Student: The target is a DUF4258 domain-containing protein from Nocardia: MGRGGDGPPGTKVGPAATDADREALIHELQQAGVKFDPDKLVRIGRNADGKIIFLEQGNPRAGLQHVLSHANDFANKGIPENEIADVVMKAVTQGERVGVSGRDRPIYQIMHNGTLIRVAVTVGSNGFIVGANPVS

The starting nanobody, numbered sequentially, is: EVQLVESGGGLVQPGGSLRLSCAASDYIFRRNWIGWYRQAPGKGREFVAAINSRGITDYADSVKGRFTISRDNSKNTVYLQMNSLRAEDTAVYYCAAIIPVDINLKYWGQGTQVTVSS

Predicted starting complex, target first:
Amino acid sequence: MGRGGDGPPGTKVGPAATDADREALIHELQQAGVKFDPDKLVRIGRNADGKIIFLEQGNPRAGLQHVLSHANDFANKGIPENEIADVVMKAVTQGERVGVSGRDRPIYQIMHNGTLIRVAVTVGSNGFIVGANPVS
Amino acid sequence: EVQLVESGGGLVQPGGSLRLSCAASDYIFRRNWIGWYRQAPGKGREFVAAINSRGITDYADSVKGRFTISRDNSKNTVYLQMNSLRAEDTAVYYCAAIIPVDINLKYWGQGTQVTVSS
């Protein structure tokens, strides 16, 4: 199973699948001078353009805590709270870009448990996930 | 037109392996997610695994690590490699095309029986 995204650690598109992949991406972020707290890192991955995208625990305005303010919206789409972080990372790293929500928030489409789901995700210029919510 | 043709079902002992195939028309193969669902007697169909044209995959938790979905673009065919089979994997397995324009719309094959038995 681990050979589906073959290549050296840190080169595979998608959420980091192993501790080695995770550590390689963290190292790359640190070398690029990106400020983040590794102890509060929830998920990290690489999108199709090769950019590192990451989700921290955050606060009410940004990060996982902010994303979870939409937990009821995710639940209405069949996504329980404990799956939200994975869905958001999958969307922004592996999802198909299918539109824009509001002014300029990308909408990504992914397959989750056999159902296509659309999620708008805001990512800062440094790769930090600011927020996310499901859309129709 | 939508055509999905499954093959590869059969009887296998617990712990064994089986590979299912789903051949799809070129239009369907290139534009949609192709996946596998299964239905045990007296139950509804449940998701197993799916793959899109870019090779992105999704798996049900119950099969992660045991099943691998893949595609062969030269044959317009999606494969499901099933390893470490268990009695609870016994079901009719259906290939489906999941249509992105109407996310609730699926086209189904006829199904192929997989039986895991001592």
């Amino acid at each position: 199973m681990g050979r589906g995204g073959d290549g050296p650690p840190g080169t595979k598109v998608g959420p980091a699948a192993t501790d080695a992949d995770r550590e390689a991406l963290i190292h790359e972020l640190q070398q690029a001078g990106v400020k983040f707290d590794p102890d509060k890192l929830v998920r990290i991955g690489r999108n199709a353009d090769g950019k590192i995208i990451f989700l921290e625990q955050g606060n009410p305005r940004a990060g996982l805590q902010h994303v979870l303010s939409h937990a009821n919206d995710f639940a209405n789409k069949g996504i329980p709270e404990n799956e939200i972080a994975d869905v958001v990372m999958k969307a922004v790293t592996q999802g198909e870009r299918v539109g824009v929500s509001g002014r300029d928030r990308p909408i990504y489409q992914i397959m989750h448990n056999g159902t296509l789901i659309r999620v708008a995700v805001t990512v800062g210029s440094n790769g930090f996930i600011v927020g996310a919510n499901p859309v129709s | 037109e939508v055509q999905l043709v499954e093959s590869g079902g059969g009887l296998v002992q617990p712990g064994g392996s089986l590979r299912l195939s789903c051949a799809a028309s070129d239009y369907i193969f290139r534009r949609n997610w192709i996946g596998w669902y299964r239905q045990a007697p007296g139950k509804g169909r449940e998701f197993v695994a799916a793959i899109n044209s870019r090779g992105i995959t999704d798996y049900a938790d119950s099969v992660k690590g045991r099943f691998t979905i893949s595609r062969d673009n030269s044959k317009n065919t999606v494969y499901l490699q099933m390893n470490s089979l268990r009695a609870e994997d016994t079901a009719v397995y259906y290939c489906a095309a999941i249509i992105p324009v109407d996310i609730n719309l699926k086209y189904w094959g006829q199904g192929t029986q997989v039986t895991v038995s001592s």

Tutor: Every structure and outcome here comes from computational prediction rather than from measurement.

Student: The first candidate carries Y59V and P100Y. In the nanobody, framework Y59 grazes target N113, and P100 in CDR3 grazes target L116. What happens?

Tutor: The modelled interaction gets weaker. No reliable binding arrangement emerges, so contacts cannot tell us which mutation is responsible.

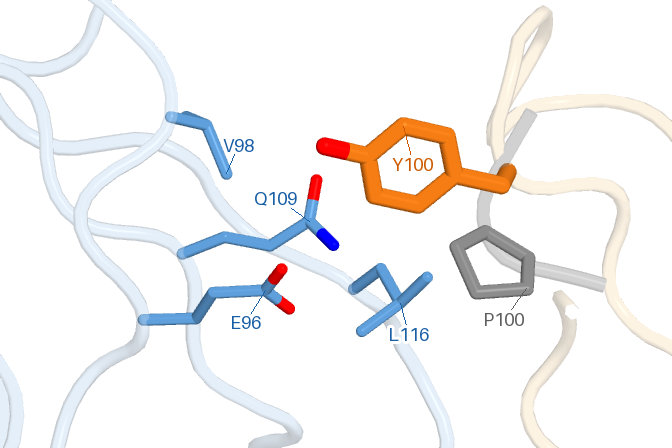
P100Y near target Q109 and L116, with the old side chain gray, the new one orange and target residues blue. Dashes in these pictures mark polar contacts in a single prediction; some don't hold up in repeat predictions, and the text doesn't count them.

Student: What about W33M, R54L and I98L? W33 in CDR1 and I98 in CDR3 rest against target M111 and L116, while R54 in CDR2 hydrogen-bonds to the backbone of target Q94.

Tutor: The modelled interface deteriorates sharply, leaving no dependable pose. Leucine cannot supply arginine's side-chain hydrogen bond, and hydrophobic packing may also suffer, but the effects cannot be separated.

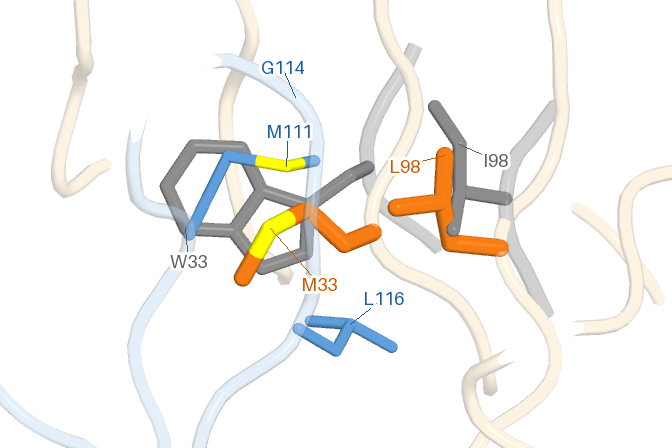
W33M and I98L beside target M111, G114 and L116.

Student: Suppose W33E and R54L come with D58V. Framework D58 forms a salt bridge with target K90, contacts target M111 and H112, and hydrogen-bonds to the target backbone at N113 and G114.

Tutor: That is predicted to be very harmful, and the nanobody's placement becomes uncertain. Plausibly, glutamate's charge suits the hydrophobic patch poorly, while leucine and valine forfeit polar bonds.

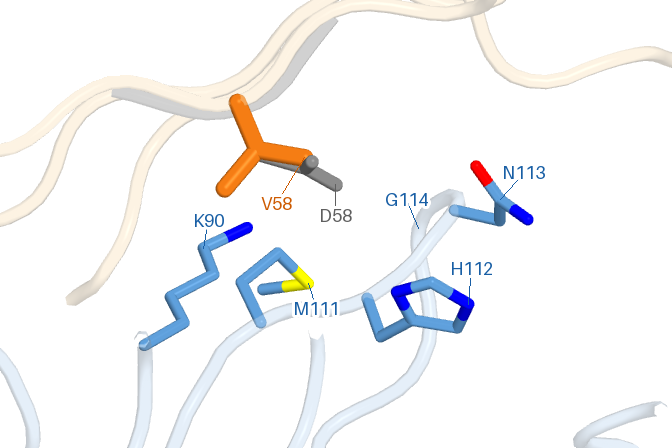
D58V laid onto the parent's pose, near target K90, M111, N113 and G114.

Student: And W33I, I56H and I103M? W33 covers target M111 and L116, I56 in CDR2 lies against target Q94, and I103 in CDR3 meets target L116.

Tutor: Together they are predicted to be harmless, with no real gain, so the parent sequence stays. The pose shifts. I33 only brushes the patch, H56 hydrogen-bonds to target Q94 and the M111 backbone, and M103 reaches target R118. Other bonds appear, but nanobody Y37 and R54 lose their hydrogen bonds and D58 its salt bridge. Gains and losses seem to cancel.

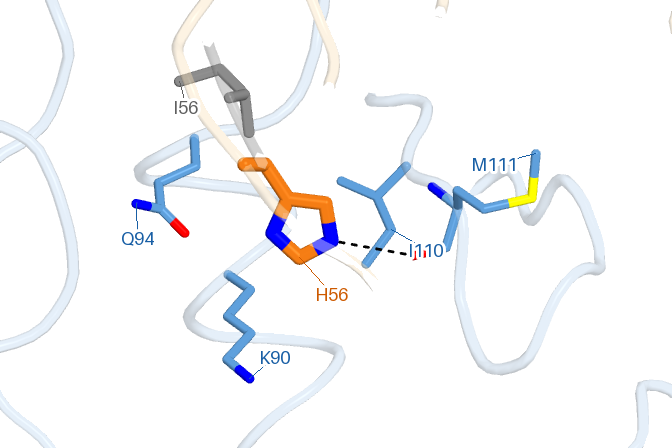
I56H among target K90, Q94, I110 and M111.

Student: How do I98P and L105K fare in CDR3? I98 contacts target M111 and L116, while L105 has no lasting partner.

Tutor: The modelled interaction gets stronger, and this becomes the parent sequence. P98 keeps target L116, and K105 stays unengaged. Nanobody Y37 and A50 now pack against target G114 and M111 respectively, though D58 loses its bond to target G114. The framework may settle more snugly, but neither mutation can take sole credit.

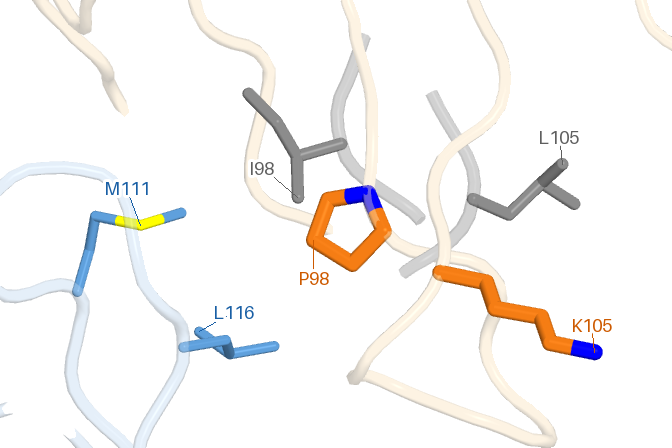
I98P and L105K, shown with target M111 and L116.

Student: What of P100T and N104G? Neither CDR3 residue touches the target consistently in this parent.

Tutor: The pair is predicted to be harmful. T100 skims target R118, and R54 gains a bond to the backbone of target G95, which does not explain the decline. Removing proline while adding glycine might loosen the loop.

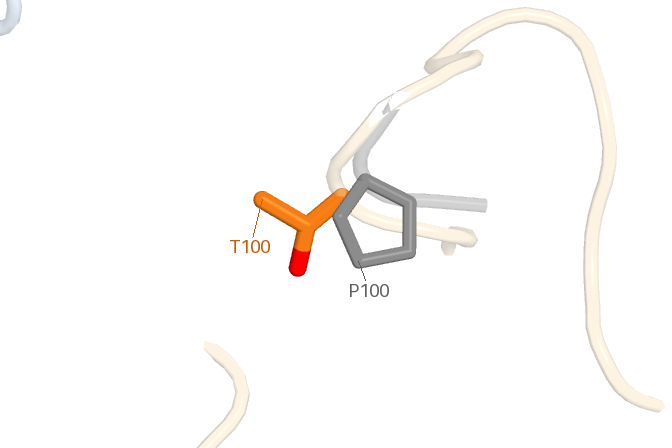
P100T, with no target residue close enough to draw.

Student: Next come W33P, P98L and I103L. All three old residues lean on target L116, with W33 also against target M111 and I103 against target R118.

Tutor: The modelled interface improves, and all three are carried forward. P33 retains target M111, L98 spans target T115 and L116, and L103 keeps its predecessor's partners. Nanobody N52 now meets target M111, while P100 contacts target L116 and hydrogen-bonds through its backbone to target R118. The combination probably fits CDR3 more closely along that target strand.

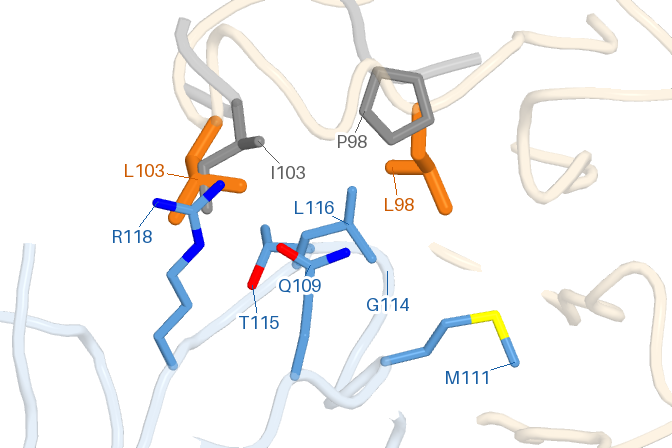
I103L and P98L beside target T115, L116 and R118.

Student: What if D58S, P100S and L103I are combined? D58 bonds to target K90 and the N113 backbone, while P100 and L103 both engage target L116 and R118.

Tutor: The modelled interaction gets much weaker, with no trustworthy pose. Serine at 58 lacks aspartate's charge and reach, although the CDR3 mutations may contribute too.

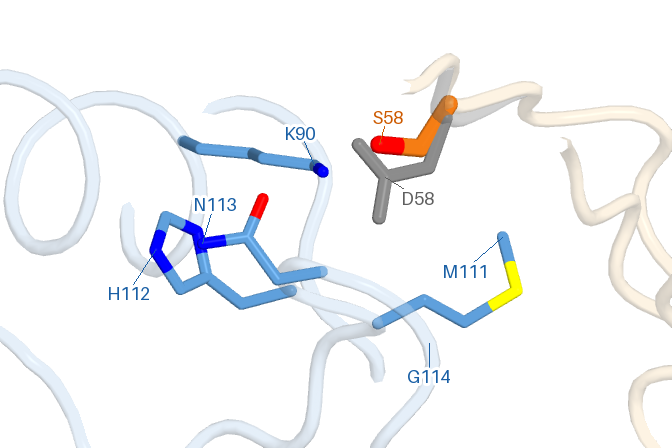
D58S laid onto the parent's pose, near target K90, M111 and N113.

Student: Consider T57V, L98E and L103S. T57 in CDR2 lightly touches target K90 and M111, and the leucines together cover target T115, L116 and R118.

Tutor: This candidate is predicted to be severely harmful. It finds no convincing placement, possibly because a charged side chain and a small polar one make poor partners for hydrophobic target L116.

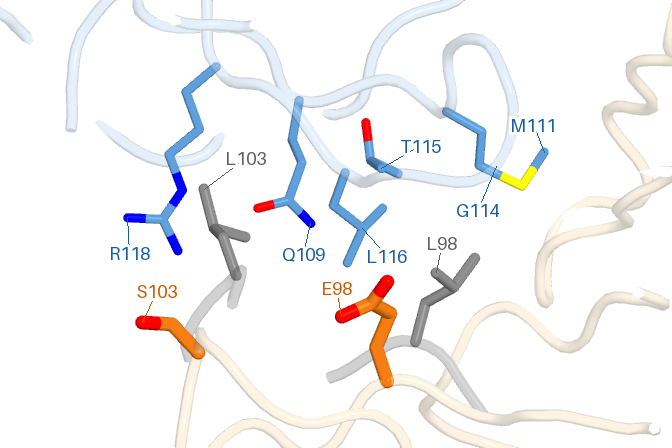
L98E and L103S laid onto the parent's pose, near target T115, L116 and R118.

Student: And L98I with L103I, replacing those same leucines over target T115, L116 and R118?

Tutor: The modelled interface deteriorates greatly. Both isoleucines keep target L116, but I98 loses target T115 and I103 loses target R118. Isoleucine branches closer to the backbone, so shape appears to matter here as well as hydrophobicity.

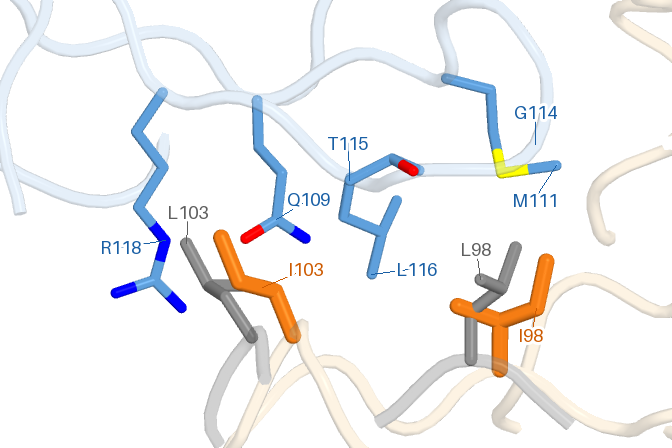
L98I and L103I beside target T115, L116 and R118.

Student: What does I99L do alone? I99, in CDR3, only brushes target L116.

Tutor: The modelled interaction is essentially unchanged, and the parent sequence stays. L99 makes the same glancing contact, so branching probably matters little at this peripheral position.

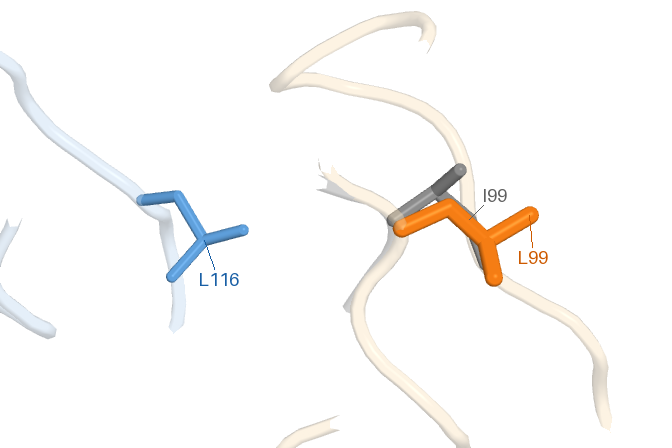
I99L near target L116.

Student: And D58Y alone? D58 sits against target M111 and H112, bonding to target K90 and the N113 backbone.

Tutor: It is predicted to be highly harmful, and no credible pose remains. This isolates position 58: a bulky, neutral ring probably cannot reproduce the compact carboxylate's fit and polar bonds.

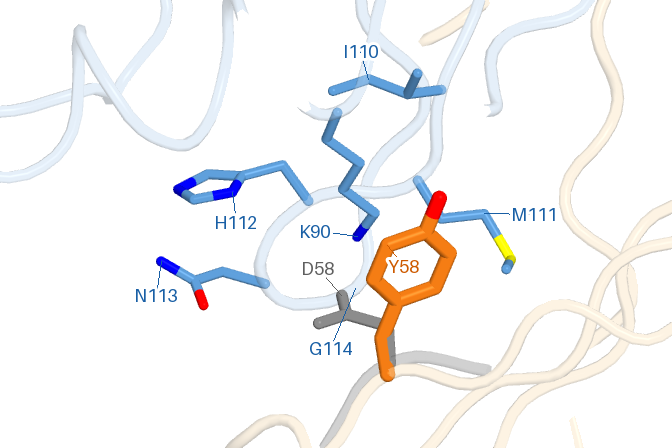
D58Y laid onto the parent's pose, near target K90, M111, H112 and N113.

Student: How about I99L, P100T and V101T? I99 grazes target L116, P100 engages target L116 and R118, and V101 has no stable contact.

Tutor: The modelled interaction gets stronger, giving a new parent sequence. L99 and T101 remain peripheral, and T100 gives up packing but preserves the backbone bond to target R118. P33 gains target L116, while D58 loses target H112. These contacts offer no clear explanation, and no single mutation earns the credit.

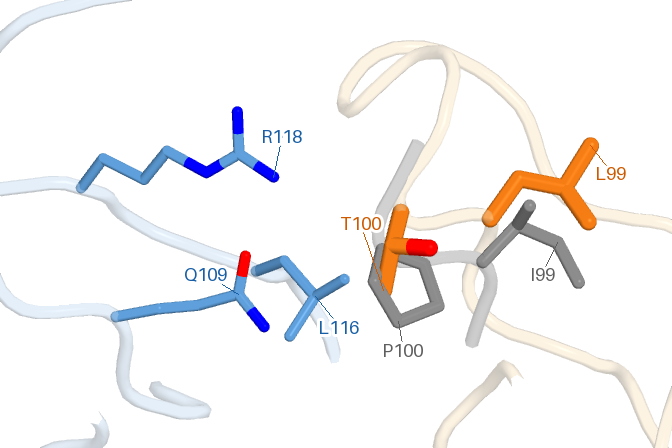
P100T and I99L near target Q109, L116 and R118.

Student: What about I56D? In this parent, I56 makes only faint contact with target M1 and M111.

Tutor: It is predicted to be helpful and joins the parent sequence. D56 merely skims target M111, so direct contacts do not explain the gain. Aspartate may suit a partly exposed site better than isoleucine.

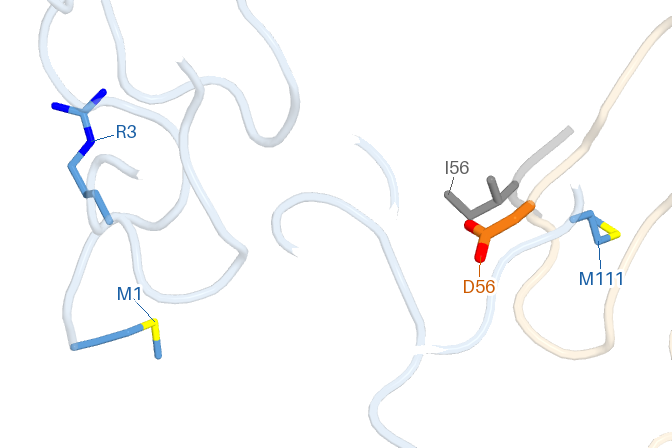
I56D near target M1, R3 and M111.

Student: And N52G, L98I and K106H? N52 in CDR2 rests on target M111, L98 covers target T115 and L116, and K106 in CDR3 grazes target G114 and T115.

Tutor: The modelled interaction gets far weaker. G52 nearly loses target M111, although I98 contacts target G114 through L116 and H106 hydrogen-bonds to the target G114 backbone. Losing N52's side chain may be costly, and isoleucine may again fit differently, but neither cause is isolated.

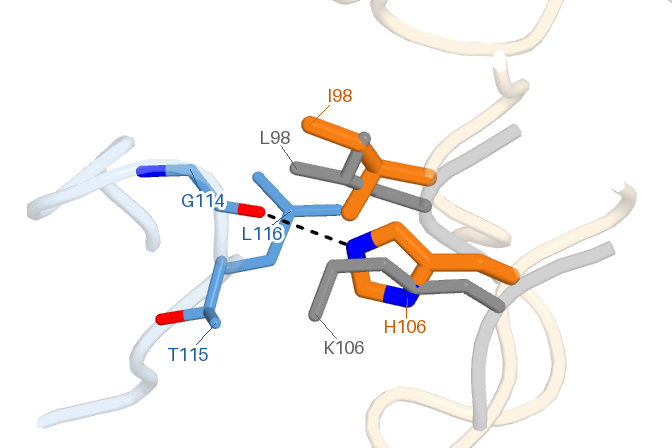
L98I and K106H beside target G114, T115 and L116.

Student: Which candidate comes out best overall?

Tutor: The one carrying W33P, I56D, I98L, I99L, P100T, V101T, I103L and L105K relative to the start. Its modelled interaction is far stronger, and its interface is confidently predicted: EVQLVESGGGLVQPGGSLRLSCAASDYIFRRNPIGWYRQAPGKGREFVAAINSRGDTDYADSVKGRFTISRDNSKNTVYLQMNSLRAEDTAVYYCAALLTTDLNKKYWGQGTQVTVSS

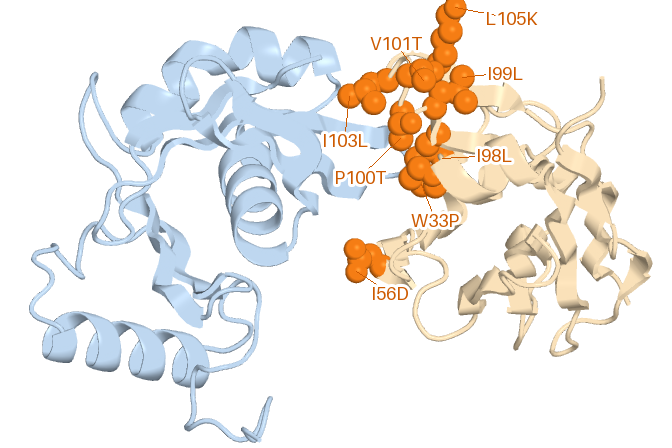
The whole final complex, with the target pale blue, the nanobody pale orange and side chains that differ from the start as orange spheres.

Student: So what does this target want from a binder?

Tutor: The predictions favor well-fitted cover over target M111 and L116. Nanobody P33 touches both, so a large aromatic is unnecessary, and N52 adds contact with target M111. Leucines at 98 and 103 extend the cover to target T115 and R118.

They also favor hydrogen bonds to the target backbone: from D58 to target N113 and G114, from Y37 to target G114, and from R54 to target Q94. Aromatic F47 lies against the target's N113–G114 loop. Aspartate is preferred among the residues tried at 58, even though the final interface lacks its salt bridge. Position 100 bonds to target R118 through its backbone, with either proline or threonine, and aspartate is favored over isoleucine at 56.

The predictions argue most directly against tyrosine at 58. With less certainty, since the mutations come in groups, they also discourage valine or serine there, glycine at 52, charged or small polar residues over the hydrophobic patch, and exchanging the leucines at 98 and 103 for isoleucines.